Target, a bacterial four-helix bundle protein: MSESIIGKKSFEFAICIVNFYKRFSSEKKEFILSRQILRSGTSIGANVREALNAQSKMDFIHKLSISQKECDETIYWLELLFATDYISKEEFENLRNQASEILKIIRSIIITTKNKTHNS

Starting minibinder, 82 residues: MDELEIEVREILAFIQSNDDLDFEELRKLLRKVLKRFGDDEEVFGFIDDNMTPEQFRELVKIFLQVLLRFLDIERREEEARR

Predicted starting complex, target first:
Amino acid sequence: MSESIIGKKSFEFAICIVNFYKRFSSEKKEFILSRQILRSGTSIGANVREALNAQSKMDFIHKLSISQKECDETIYWLELLFATDYISKEEFENLRNQASEILKIIRSIIITTKNKTHNS
Amino acid sequence: MDELEIEVREILAFIQSNDDLDFEELRKLLRKVLKRFGDDEEVFGFIDDNMTPEQFRELVKIFLQVLLRFLDIERREEEARR
Repeated sequence: MSESIIGKKSFEFAICIVNFYKRFSSEKKEFILSRQILRSGTSIGANVREALNAQSKMDFIHKLSISQKECDETIYWLELLFATDYISKEEFENLRNQASEILKIIRSIIITTKNKTHNS
Repeated sequence: MDELEIEVREILAFIQSNDDLDFEELRKLLRKVLKRFGDDEEVFGFIDDNMTPEQFRELVKIFLQVLLRFLDIERREEEARR
């Protein structure tokens, strides 16, 4: 469980988000948008962990669906910060690509497991 | 352990022990699994033309590992109902 690759990936992304938050809020003296991305970015891994520990297939899919929404929200905040020149293209792409990779995996799992649930 | 769970475990183990599989070999293995899950083309959405075979191999391994966890949850859920 603790050795799952997706769990590790999403936790590593949460670390990146926390470090981004600390640096960004300090340098830009911005605490409203930065707190939004901190919450959504760290929630991705928290919900992945809950899914991996689910007691039913319905709970598994539900928790991953929440994680998917948090990925989408995190990407939205990153796009907003980039569009308003708060972050560089390099910083934006680094974080966005990590979130997008996790999102693609999660979306694929949700589709696949929903298909099995409906066909069984 | 049910038959699908065994098959997915065997495919994941094969991918883990063969680090030189190319895109087409990986796609064939993934498609074999997906047919058992209902064959949805949207799952191929994480395939990227700019992706190296190594990057794709890692994504496939992650995907299969999480599917195995889902199958384990499903099996334990069914066992608890007996």

The site is mostly helical and draws on three stretches of the target: E3 to K9, A51 to I61, and E101 to N119. It combines nonpolar residues such as I5, I6, F60, I105, I109 and I111 with basic ones such as K57, K104 and K116. The binder meets it mainly with helix 4, flanked by helices 2 and 3. All structures and binding effects here come from computation, not from measurement. Each variant mutates the template, the best design so far, and is compared with it.

E77D is predicted to leave binding about unchanged. The shorter acid in helix 4 still touches target S56 but gives up the hydrogen bond to the backbone of target K57, which therefore seems dispensable. The starting design remains the template.

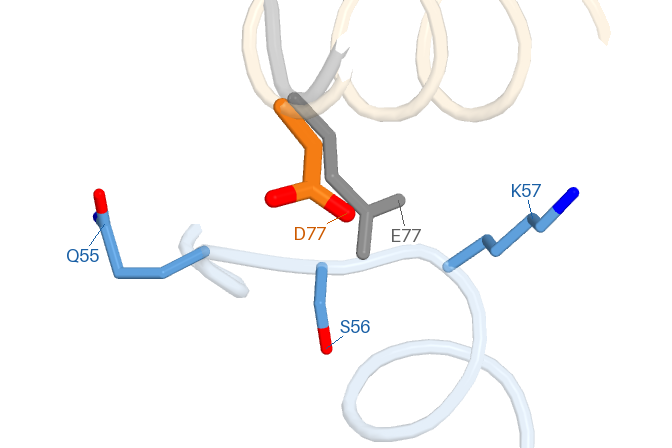
E77D near target Q55, S56 and K57, with the old side chain gray, the new one orange and target residues blue. Only one of the repeated predictions is pictured each time, with dashes for its possible hydrogen bonds; the text counts only contacts that most of the models share.

S17A is computed to be neutral and is not kept. Neither serine nor alanine at this helix 1 position makes steady contact with the target.

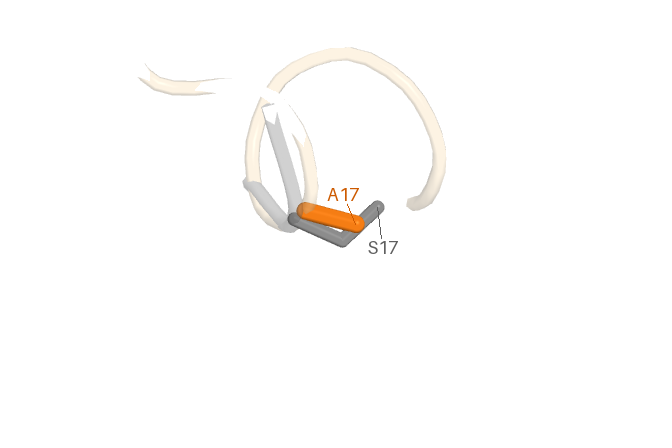
S17A, with no target residue close enough to be drawn.

L67W is expected to bind about as well as the template, which stays. In helix 4, leucine packs on target I109 and T112, whereas tryptophan leaves I109, hydrogen bonds to T112 and reaches T113 and K116. Binder D40 and V43 lose their hydrogen bonds to target N115 and S108, so gains and losses may cancel.

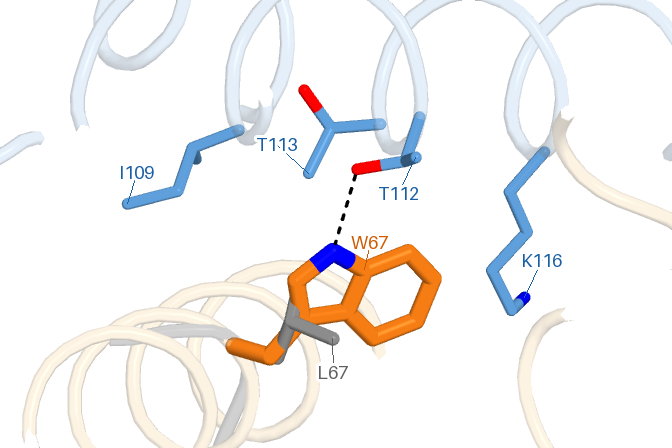
L67W beside target I109, T112, T113 and K116.

E42L makes no appreciable difference to predicted binding and is set aside. The helix 3 glutamate only grazes target I111, and leucine settles against it. This is a natural nonpolar pairing, but it comes with the loss of binder V43's backbone hydrogen bond to target S108.

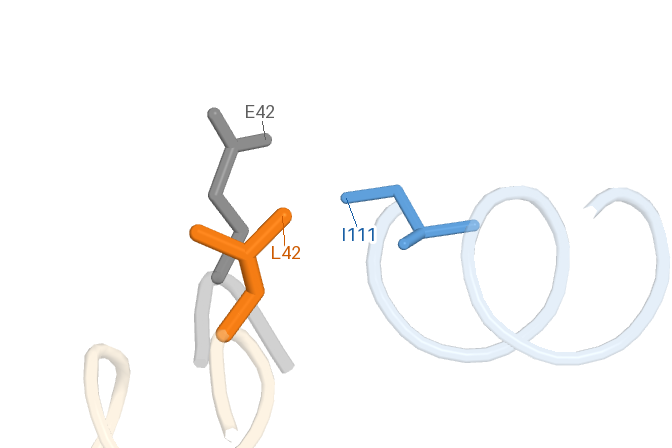
E42L next to target I111.

E77P is predicted to impair binding and is dropped. Proline keeps neither the contact with target S56 nor the bond to the K57 backbone, and binder L71 comes away from target K116. Since aspartate is tolerated without that bond, the likelier cause is proline distorting helix 4 or losing S56.

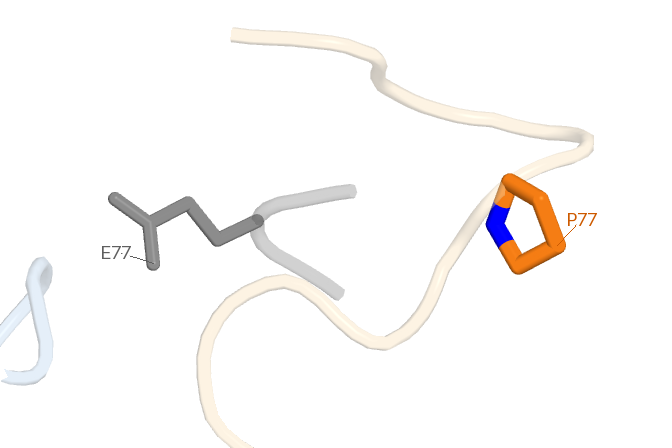
E77P, with the old binder overlaid on the new pose and no target residue near enough to draw.

L71D is computed to be unfavorable, and the template holds. This helix 4 leucine lies against target K116. Aspartate forms no salt bridge or other steady contact in its place, and binder L4 loses K116 too. Much of a lysine side chain is hydrocarbon, and here it appears to suit a nonpolar partner better than a short acid.

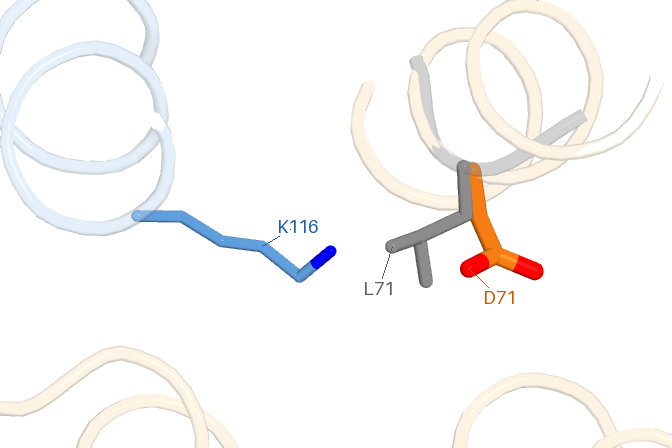
L71D beside target K116.

F46E has little effect on predicted binding and is not adopted. The helix 3 ring rests on target K104 and S108, while glutamate makes no lasting contact. Binder V43 and F44 now pack on target S108, and binder L34 on target T112, which may compensate.

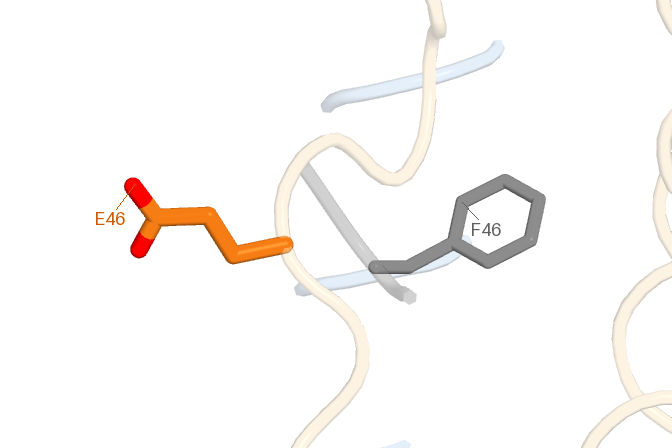
F46E, with the old binder overlaid on the new pose and no target residue near enough to draw.

F46Q+F70W is expected to be a weaker binder and is discarded. Glutamine shifts position 46 from target K104 and S108 to R107 and I111. In helix 4, tryptophan keeps the phenylalanine's contacts with target K57, F60 and T113 and adds K116, while binder L67 loses target T112. The larger ring may disturb its neighbors, though neither mutation is tested alone.

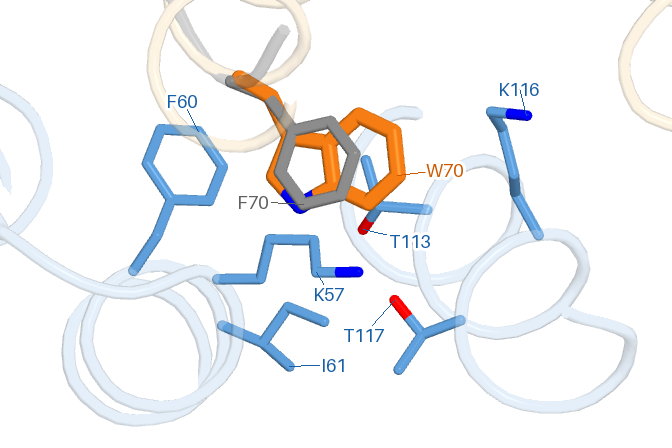
F70W among target K57, F60, I61, T113, K116 and T117.

With E42N, computed binding stays about level, and the template is unchanged. Asparagine loses even the glutamate's glancing contact with target I111. Together with the leucine result, this suggests that position 42 contributes little.

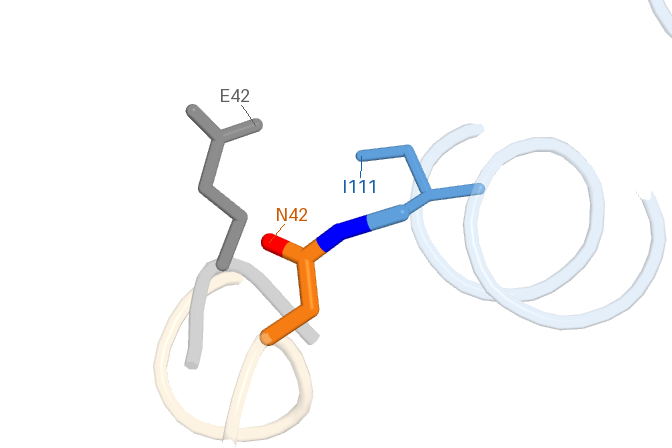
E42N near target I111.

D40N is also predicted to be neutral and is left out. The helix 3 aspartate packs on target I111 and hydrogen bonds to N115, whereas asparagine only touches N115. Binder F46 slides from target K104 and S108 to R107 and I111, so this edge of the interface seems able to rearrange at little cost.

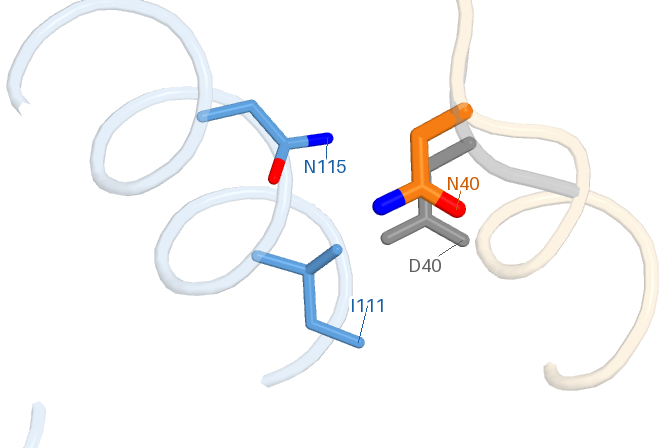
D40N beside target I111 and N115.

L59Y+I73G is computed to be unfavorable and is not carried forward. Both positions lie in helix 4. Leucine 59 touches target E101 and I105, while tyrosine packs on K104, I105 and S108 and hydrogen bonds to S108. Glycine gives up all of the isoleucine's packing on target A54, S56 and F60, and it also tends to destabilize helices. That loss plausibly outweighs anything the tyrosine adds.

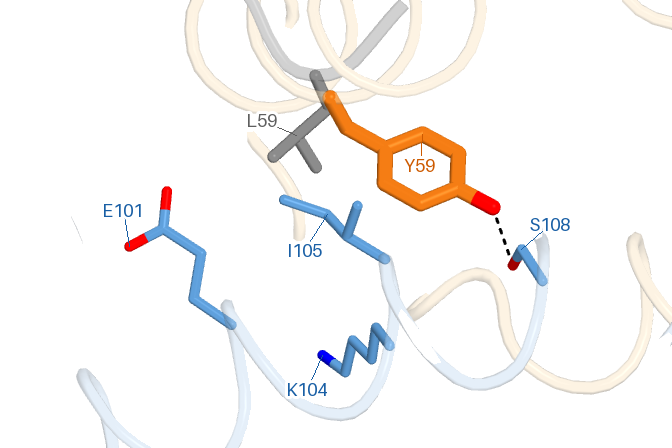
L59Y among target E101, K104, I105 and S108.

F37Y is predicted to impair binding, so phenylalanine stays. The helix 2 ring still packs on target T112 and K116, and a backbone hydrogen bond to N119 appears. Binder D40 and V43 lose their hydrogen bonds, but neutral variants lose those too, so the contacts do not clearly explain the decline.

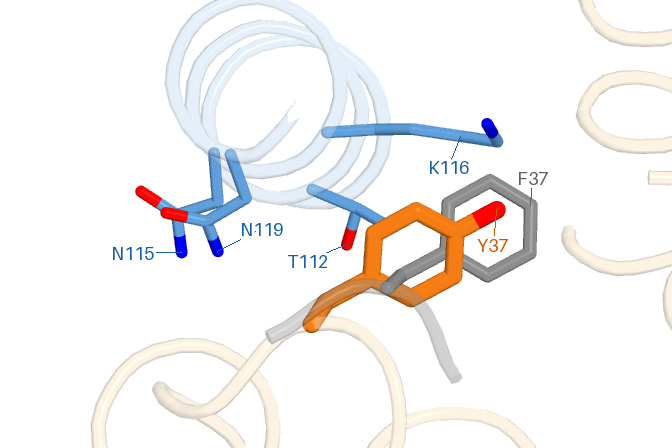
F37Y near target T112, N115, K116 and N119.

F44L+L59Y is expected to be a stronger binder and becomes the template. Position 44, in helix 3, has no steady target contact before or after. Tyrosine 59 trades the leucine's contact with target E101 for K104, keeps I105 and again hydrogen bonds to S108, this time with binder I73 intact. A ring tipped with a hydroxyl suits this mix of hydrocarbon surface and serine. Still, F44L could help through the binder's own packing, so the gain belongs to the pair.

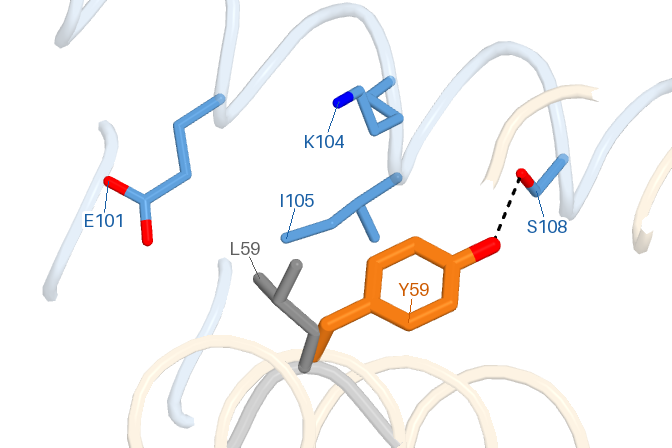
L59Y beside target E101, K104, I105 and S108.

Against this new template, Y59R+L71S is computed to be unfavorable and is dropped. Arginine keeps target I105 and forms a salt bridge with E101, but it loses the S108 hydrogen bond and brings positive charge close to K104. Serine 71 loses target K116, as aspartate does. Either mutation could be responsible.

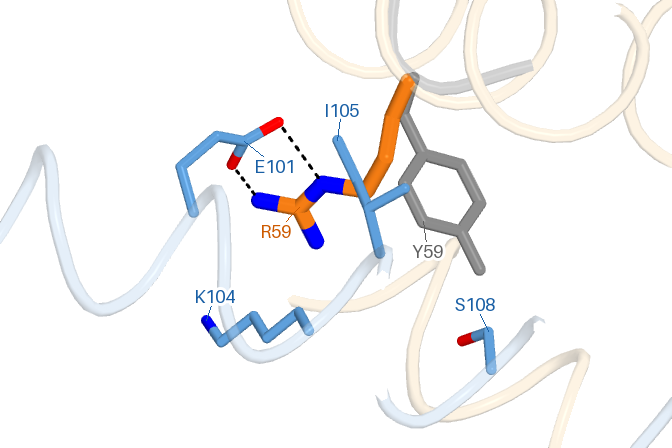
Y59R among target E101, K104, I105 and S108.

F46K+L71A is expected to bind more weakly, and the template stands. Binder F46 now rests on target R107 and I111, and lysine retains only I111. Alanine 71 makes no steady contact with target K116, and binder L67 loses target I109. The effects are not separated, but every replacement of L71 loses K116 and occurs in a variant predicted to be weaker.

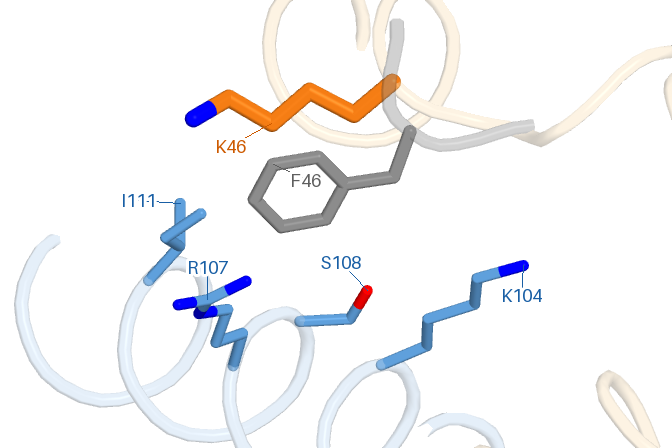
F46K near target K104, R107, S108 and I111.

I62F+E74D is predicted to impair binding severely and is discarded. Isoleucine 62 in helix 4 fits among target I5, I6, K9 and I105, and phenylalanine loses I6. Further along, glutamate 74 forms salt bridges with target K57 and K116, but the shorter aspartate reaches only K57. Binder Q65 also loses its bond to the backbone of target I5, and binder L67 leaves target I109 and T112. The pair appears to unseat helix 4, though each mutation's share is unknown.

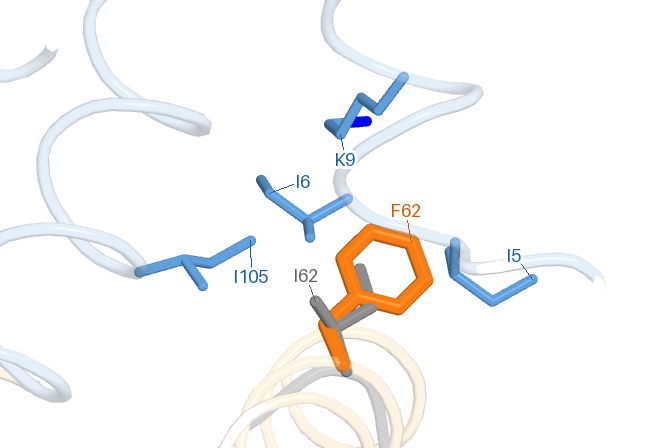
I62F among target I5, I6, K9 and I105.

F37Q is computed to be unfavorable and is not kept. Glutamine holds on to target K116 but loses T112, while binder L67 and L71 lose target I109 and K116, respectively. Both tyrosine and glutamine are more polar than phenylalanine, suggesting that this spot prefers a purely nonpolar ring.

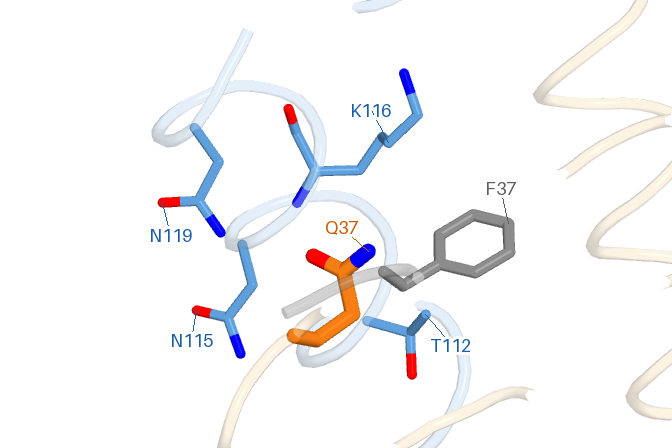
F37Q near target T112, N115, K116 and N119.

F63V is predicted to improve binding and joins the template. Phenylalanine in the middle of the helix 4 interface spans target S108, I109 and T112, whereas valine touches only I109. The shrinking contact does not itself explain the gain. Possibly the ring is too bulky here, and a compact nonpolar side chain lets the helices fit together more comfortably.

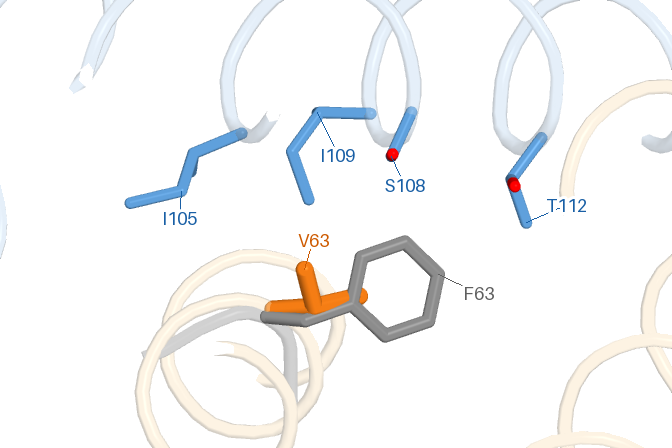
F63V beside target I105, S108, I109 and T112.

D39N leaves predicted binding about where it is and is not adopted. This loop residue exchanges a backbone hydrogen bond to target N115 for simple packing on it. As with D40N, hydrogen bonding to N115 seems to matter little.

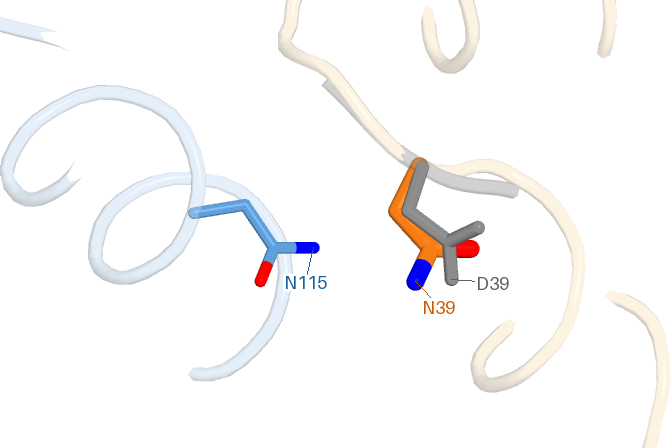
D39N next to target N115.

The best design is the starting sequence with F44L+L59Y+F63V. It is expected to be a much stronger binder than the start, and its interface is predicted with confidence.

Final sequence: MDELEIEVREILAFIQSNDDLDFEELRKLLRKVLKRFGDDEEVLGFIDDNMTPEQFREYVKIVLQVLLRFLDIERREEEARR

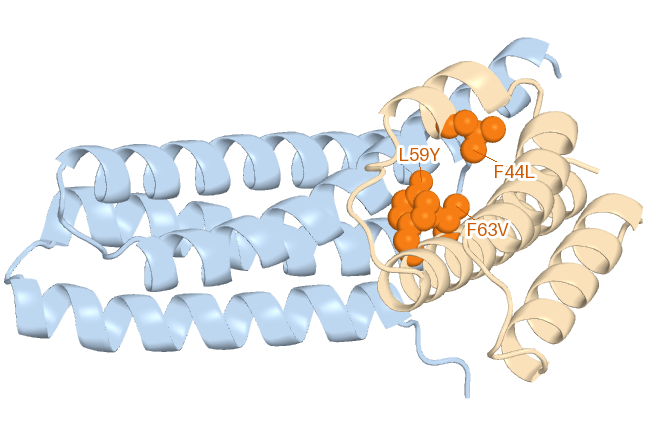
The final complex, with the target pale blue, the binder pale orange and side chains that differ from the start as orange spheres.

The predictions favor an unbroken helix 4 with a closely fitted nonpolar face. Binder I62 sits among target I5, I6 and I105, and binder V63, V66 and L67 cover target I109. Binder F70 and I73 meet target F60. Size seems to matter more than the extent of contact, with valine preferred to phenylalanine at 63. Target K116 appears to want nonpolar company from binder F37 and L71, and glutamate at 74 is long enough to bridge it and target K57. Tyrosine at 59, favored together with leucine at 44, packs on target K104 and I105 and hydrogen bonds to S108.

Binder positions 17, 39, 40, 42 and 46 tolerate the single mutations tried, and 77 accepts aspartate. The predictions disfavor proline at 77, more polar residues at 37 and aspartate at 71. On the less certain evidence of paired mutations, they also argue against small residues at 71, glycine at 73, arginine at 59, tryptophan at 70 and, most strongly, a ring at 62 combined with a shortened acid at 74.